User: The target is a thermonuclease family protein from Bacillaceae.

Target sequence: MNININTMEDLLYWYSAHVDRIIDGDTVVFSDLDLGFELVFKNKHGRLLGINAPELHAKDEETRFKANVSKEYLASRLTGQDVIIHSKEVDDFGRILCDVYLKEEYINQTILAEGYAVVFEPK

Starting minibinder: QTMEEAAKEELREMGLDPDEVFAYVNMDDGDDDGDDLSPEAIERGKIAFENIQKLHEALFRAFMRMAAQ

All structures and binding outcomes here are computer predictions, not measurements. What does M3R + I52Q + L59F do to the binder?

Expert: It scores far below the starting design, with no reliable pose. Met3 in helix 1 lay against target Phe37, while Ile52 and Leu59 in helix 3 flanked target Leu35. Polar replacements probably suit these greasy surfaces poorly, though no single mutation can be blamed.

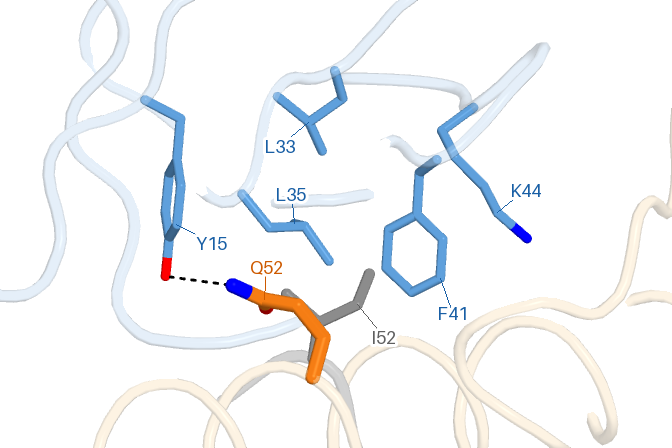
I52Q near target Tyr15, Leu33 and Leu35, with the old side chain gray, the new one orange and target residues blue. Throughout, dashed lines are the polar contacts of just the one model drawn; the discussion ignores those that don't recur across predictions.

User: What about I42L + F49I + I52A?

Expert: A large predicted loss, again without a dependable pose. In helix 3, Ile42 met target Phe93 and Phe49 covered target Val90 and Ile96. Shrinking Phe49 and Ile52 together may leave too little packing.

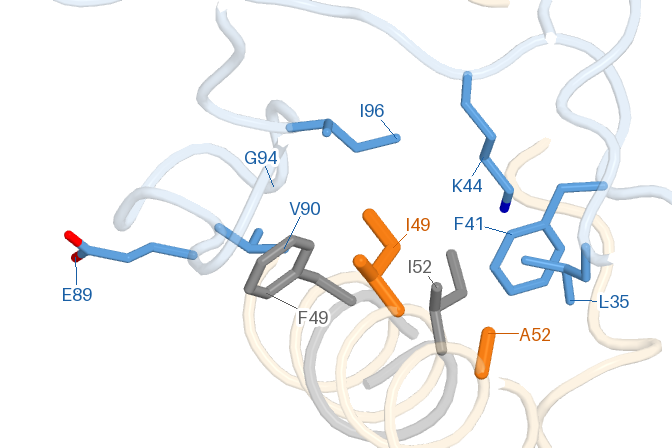
F49I and I52A beside target Leu35, Val90 and Ile96.

User: And G45A + F63Y + M64F?

Expert: This mutant is predicted to bind better and becomes the baseline. All three sit in helix 3. Ala45 adds a methyl against target Gly94, and Tyr63 keeps target Phe37 while leaving Met8. Where Met64 touched only target Met8, Phe64 also reaches Ile3, Thr7 and Leu11. That broader hydrophobic cover plausibly helps, although credit is shared.

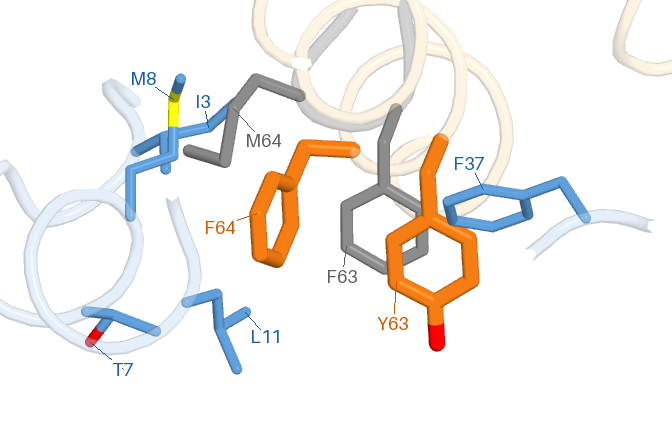
M64F and F63Y with target Ile3, Met8, Leu11 and Phe37.

User: How does K46N + L55A + E57V fare?

Expert: It falls far below the baseline, and the model cannot place it confidently. Helix 3 gives up Lys46's salt bridge to target Asp92, Glu57's hydrogen bond to target Tyr13, and Leu55's bulk against target Leu35 and Phe41. Any of these could matter.

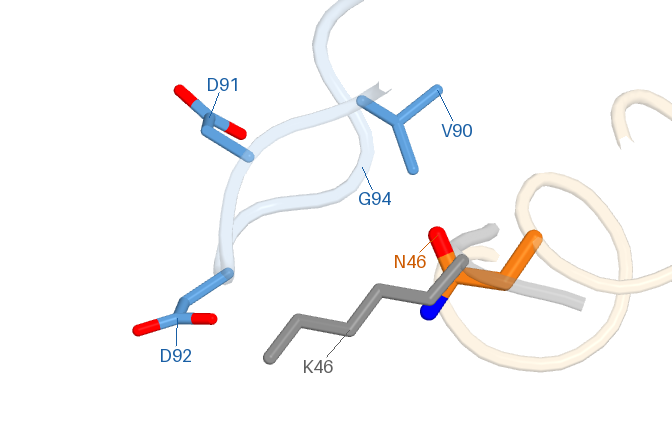
K46N near target Val90 and Asp92.

User: F22I + L55Y + E57D?

Expert: Predicted binding is much worse, and the pose moves. Ile22 in helix 2 trades target Phe41 for Leu39. Tyr55 leaves target Leu35 and Phe41 to hydrogen-bond with Phe37's backbone, while the shorter Asp57 loses target Tyr13. Tyrosine may be too large for leucine's niche.

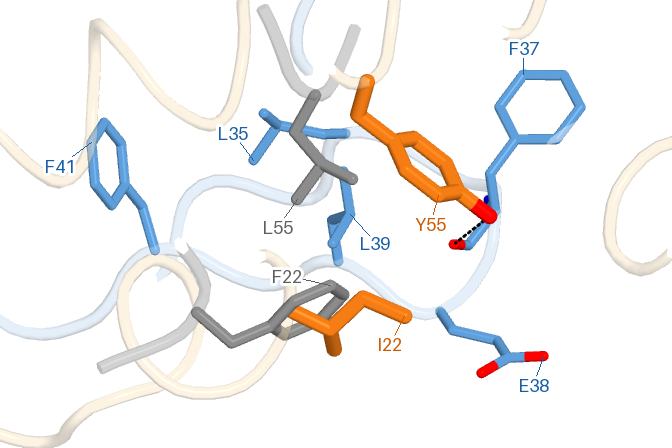
L55Y and F22I among target Leu35, Phe37, Leu39 and Phe41.

User: What happens with I42V + F49R + Y63F?

Expert: It scores below the baseline. Val42 and Phe63 keep their respective target partners, Phe93 and Phe37. Arg49 gains a hydrogen bond to target Gly94's backbone but brings positive charge near target Lys44, a possible source of repulsion.

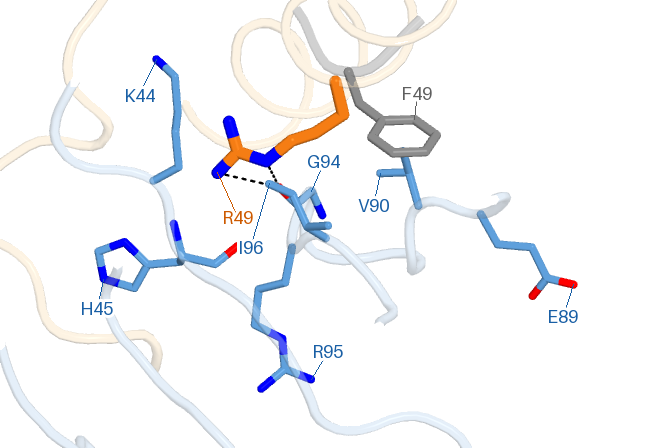
F49R near target Lys44, Gly94 and Ile96.

User: And E4H + D29E + A45G?

Expert: The model rates it far less likely to bind. His4 in helix 1 still meets target Leu39, but Gly45 nearly loses target Gly94. In the binder's loop, Glu29 swaps a hydrogen bond to target His45's backbone for a salt bridge with target Lys44, and binder Met27 loses its backbone bond to that lysine. The charge pair may not repay the disturbed loop.

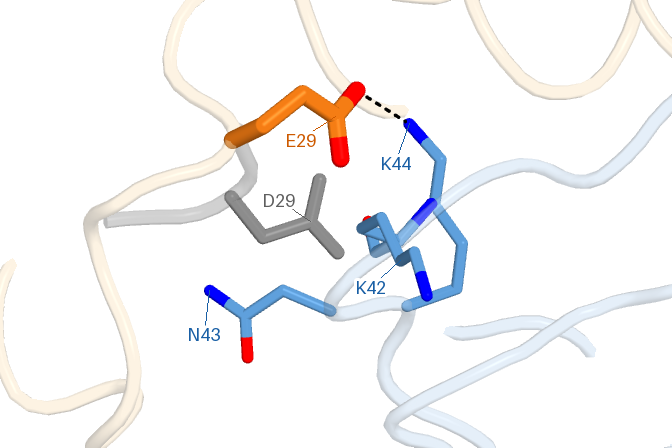
D29E beside target Asn43 and Lys44.

User: D29Q + D33W + L59D?

Expert: The predicted loss is large, with a shifted pose. Gln29 still bonds to target His45, but Trp33 in the loop forfeits a salt bridge with target Arg21 and rests on Arg95. Asp59 loses target Leu35 and Leu39; a carboxylate is probably costly on that nonpolar patch.

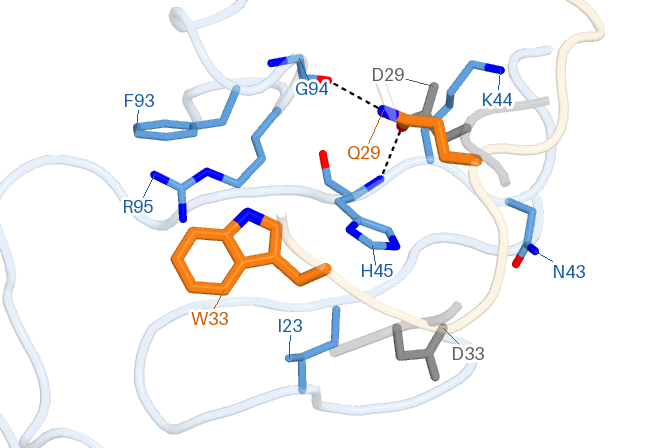
D29Q and D33W with target Lys44, His45 and Arg95.

User: What about D29L + Q53E + H56I?

Expert: It scores far lower and yields no trustworthy pose. Asp29, along with Gln53 and His56 in helix 3, hydrogen-bonded to the target backbone, at His45, Lys88 and Tyr13 respectively. Leucine and isoleucine side chains cannot do so, and glutamate lacks glutamine's donor, which could explain the drop.

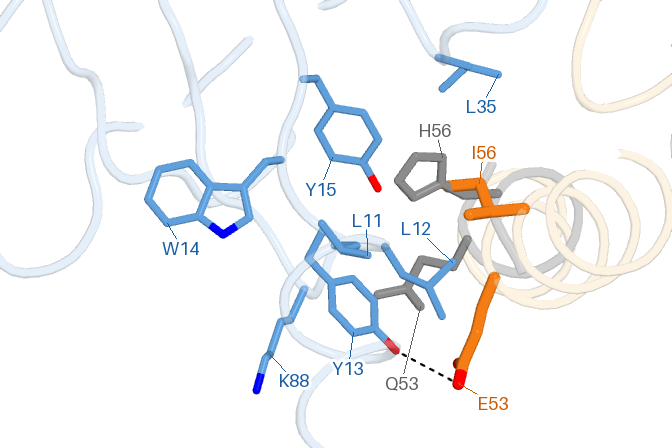
H56I and Q53E near target Tyr13, Tyr15 and Lys88.

User: How about D33E + F49M + F64M?

Expert: This is predicted to bind worse. Glu33 only grazes target Arg21, and Met49 keeps target Val90 and Ile96 but lets go of Ser87 through Glu89. Met64 retreats to target Met8 alone, consistent with the ring being useful there.

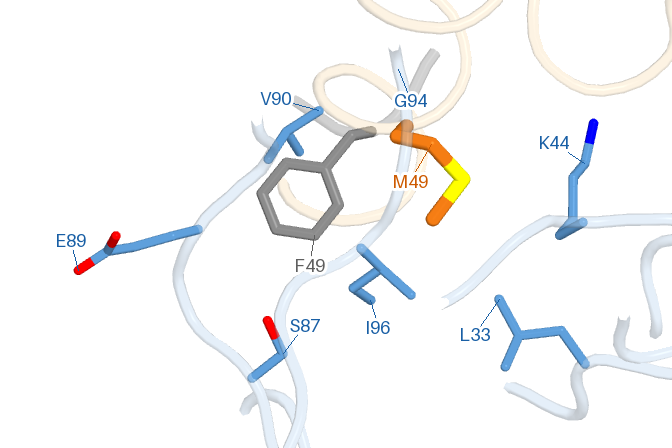
F49M with target Lys44, Val90 and Ile96.

User: M27Q + D29P + Q53F?

Expert: It lands well below the baseline in the predictions. Gln27 and Pro29 hardly reach target Lys44, and both loop positions lose their hydrogen bonds. Phe53 spreads over target Tyr13, Lys88, Glu89 and Ile96 but drops the bond to Lys88's backbone. Extra packing seemingly cannot replace these polar anchors.

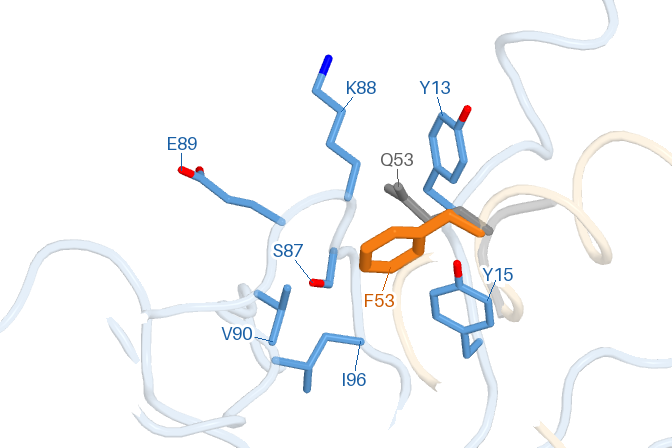
Q53F among target Tyr13, Lys88, Glu89 and Ile96.

User: And E4Q + K46R + F60R?

Expert: A steep predicted loss, with no credible pose. Gln4 and Arg46 are fairly conservative changes. Phe60 in helix 3 lay on target Met8, Leu11 and Phe37, so putting a charge there is the likeliest culprit, though it is not isolated.

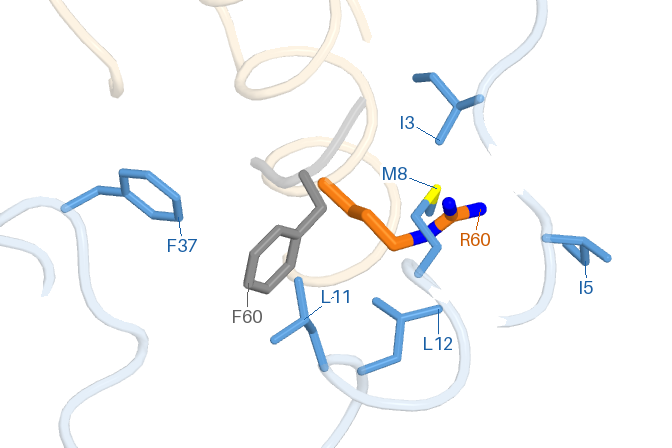
F60R near target Met8, Leu11 and Phe37.

User: What does G34P + F49S + K54E do?

Expert: It scores above the baseline and takes its place. Pro34 gives the loop a contact with target Phe93 and may stiffen it. Ser49 sheds most of the ring's packing but keeps target Val90 and hydrogen-bonds to Gly94's backbone, as Arg49 did, without the charge. Position 54 in helix 3 makes no lasting contact either way. Binder Asp33 loses target Arg21, which now pairs with binder Asp32. Which mutation drives the gain is unresolved.

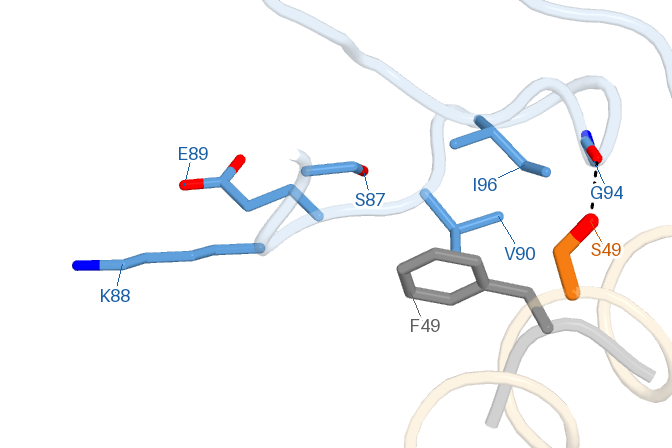
F49S beside target Val90, Gly94 and Ile96.

User: V25L + N26R + I52N?

Expert: By the model it is much less likely to bind, and its pose is uncertain. Val25 and Asn26 in helix 2 rested on target Phe41, so larger residues may crowd it. Asn52 would also put a polar group against target Leu33 and Leu35.

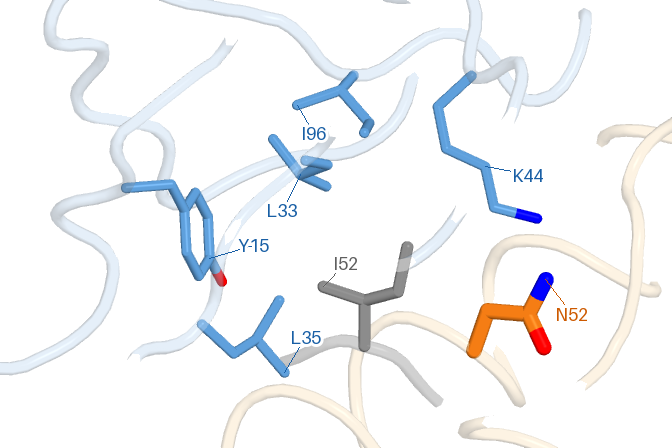
I52N near target Tyr15, Leu33 and Leu35.

User: How does M3I + D32E + E57I compare?

Expert: It comes out as a predicted loss. Ile3 retains target Phe37, and Ile57 sits closer against target Leu12 and Tyr13. However, Glu32 loses aspartate's salt bridge to target Arg21 and its contact with Ile23, and binder Val25 loses its backbone bond to target Lys44. The longer acid may unsettle the loop.

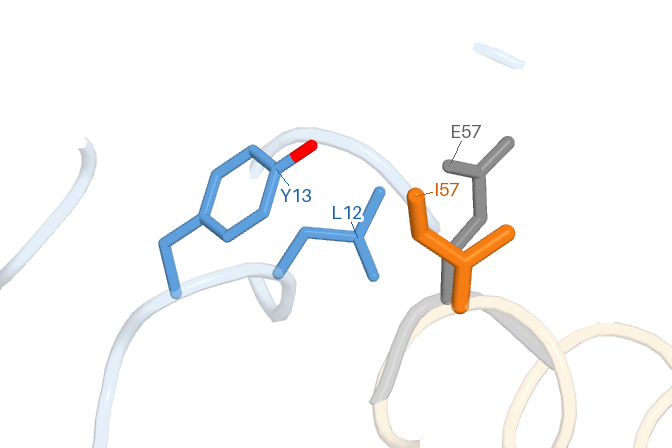
E57I against target Leu12 and Tyr13.

User: And D32N + Q53I + H56W?

Expert: This mutant is predicted to bind far worse. Neutral Asn32 gives up target Arg21, and Ile53 loses the bond to target Lys88. Trp56 bonds to target Trp14's backbone instead of Tyr13's and leaves Leu35. Binder Phe60 also loses target Leu11 and Phe37, suggesting that the bulky indole disturbs neighboring packing.

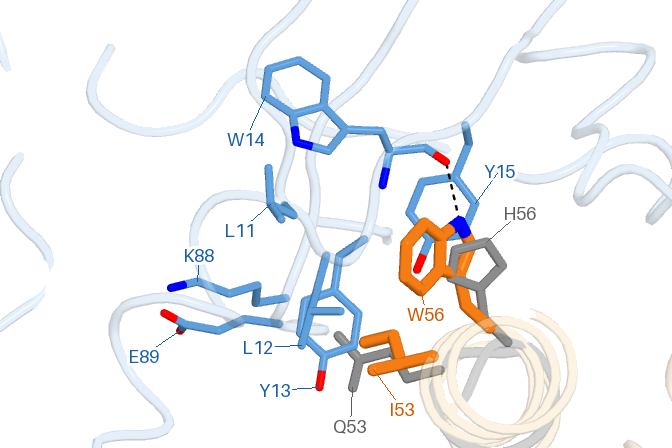
H56W and Q53I with target Tyr13, Trp14 and Lys88.

User: D32E + I52L + R61Y?

Expert: It scores below the baseline. Glu32 again misses target Arg21, while Tyr61 in helix 3 touches target Met8 just as arginine did. Leu52 holds target Leu33 and Leu35 but loses Tyr15 and Lys44, so shape may matter here as well as hydrophobicity.

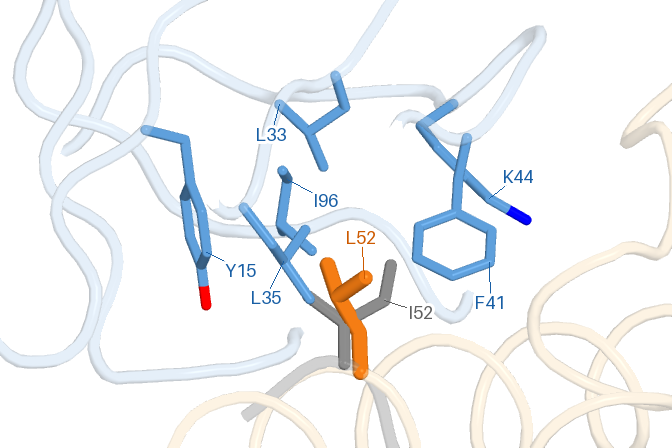
I52L among target Tyr15, Leu33, Leu35 and Lys44.

User: What about K46D + I52F + F64I?

Expert: The model predicts a large loss and settles on no convincing pose. Asp46 reverses the charge beside target Gly94, Phe52 may overfill isoleucine's site, and Ile64 removes the ring that reached target Ile3 and Leu11. Their effects cannot be separated.

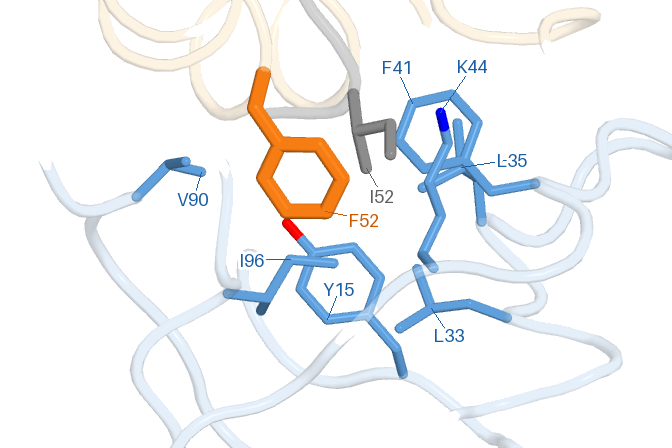
I52F near target Tyr15, Leu33 and Leu35.

User: Which design is best overall?

Expert: The one carrying G45A + F63Y + M64F and G34P + F49S + K54E. It is predicted to bind better than the start, with a confidently modelled interface.

Final sequence: QTMEEAAKEELREMGLDPDEVFAYVNMDDGDDDPDDLSPEAIERAKIASENIQELHEALFRAYFRMAAQ

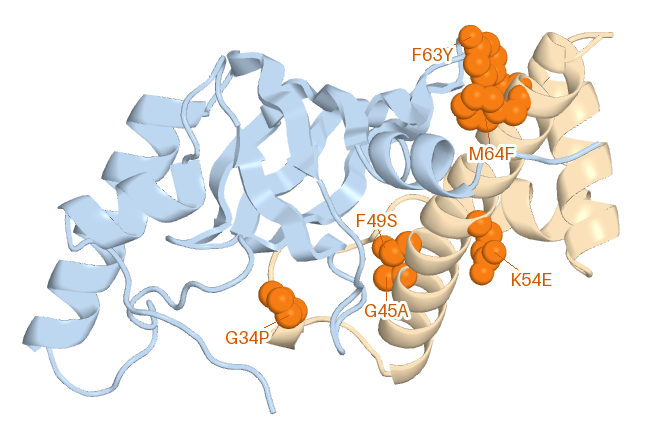
The final complex, with the target pale blue, the binder pale orange and side chains that differ from the start as orange spheres.

User: What does this target want from a binder?

Expert: Every mutant combined several mutations, so individual preferences are inferences. The predictions favor a hydrophobic face on helix 3: Ile52, Leu55 and Leu59 around target Leu35, then aromatic residues at binder positions 60, 63 and 64 over target Met8, Leu11 and Phe37. Binder Phe22 and Val25 cover target Phe41.

They also favor well-placed polar groups. Binder Asp29, Ser49, Gln53 and His56 bond to the target backbone at His45, Gly94, Lys88 and Tyr13 respectively, and binder Asp32 pairs with target Arg21. Compact Pro34 and Ala45 accompany predicted gains near target Phe93 and Gly94.

By the model, the things to avoid are charge at binder positions 59 and 60, positive charge at 49, replacing Ile52, resizing Leu55, and trading the loop's backbone hydrogen bonds for extra packing.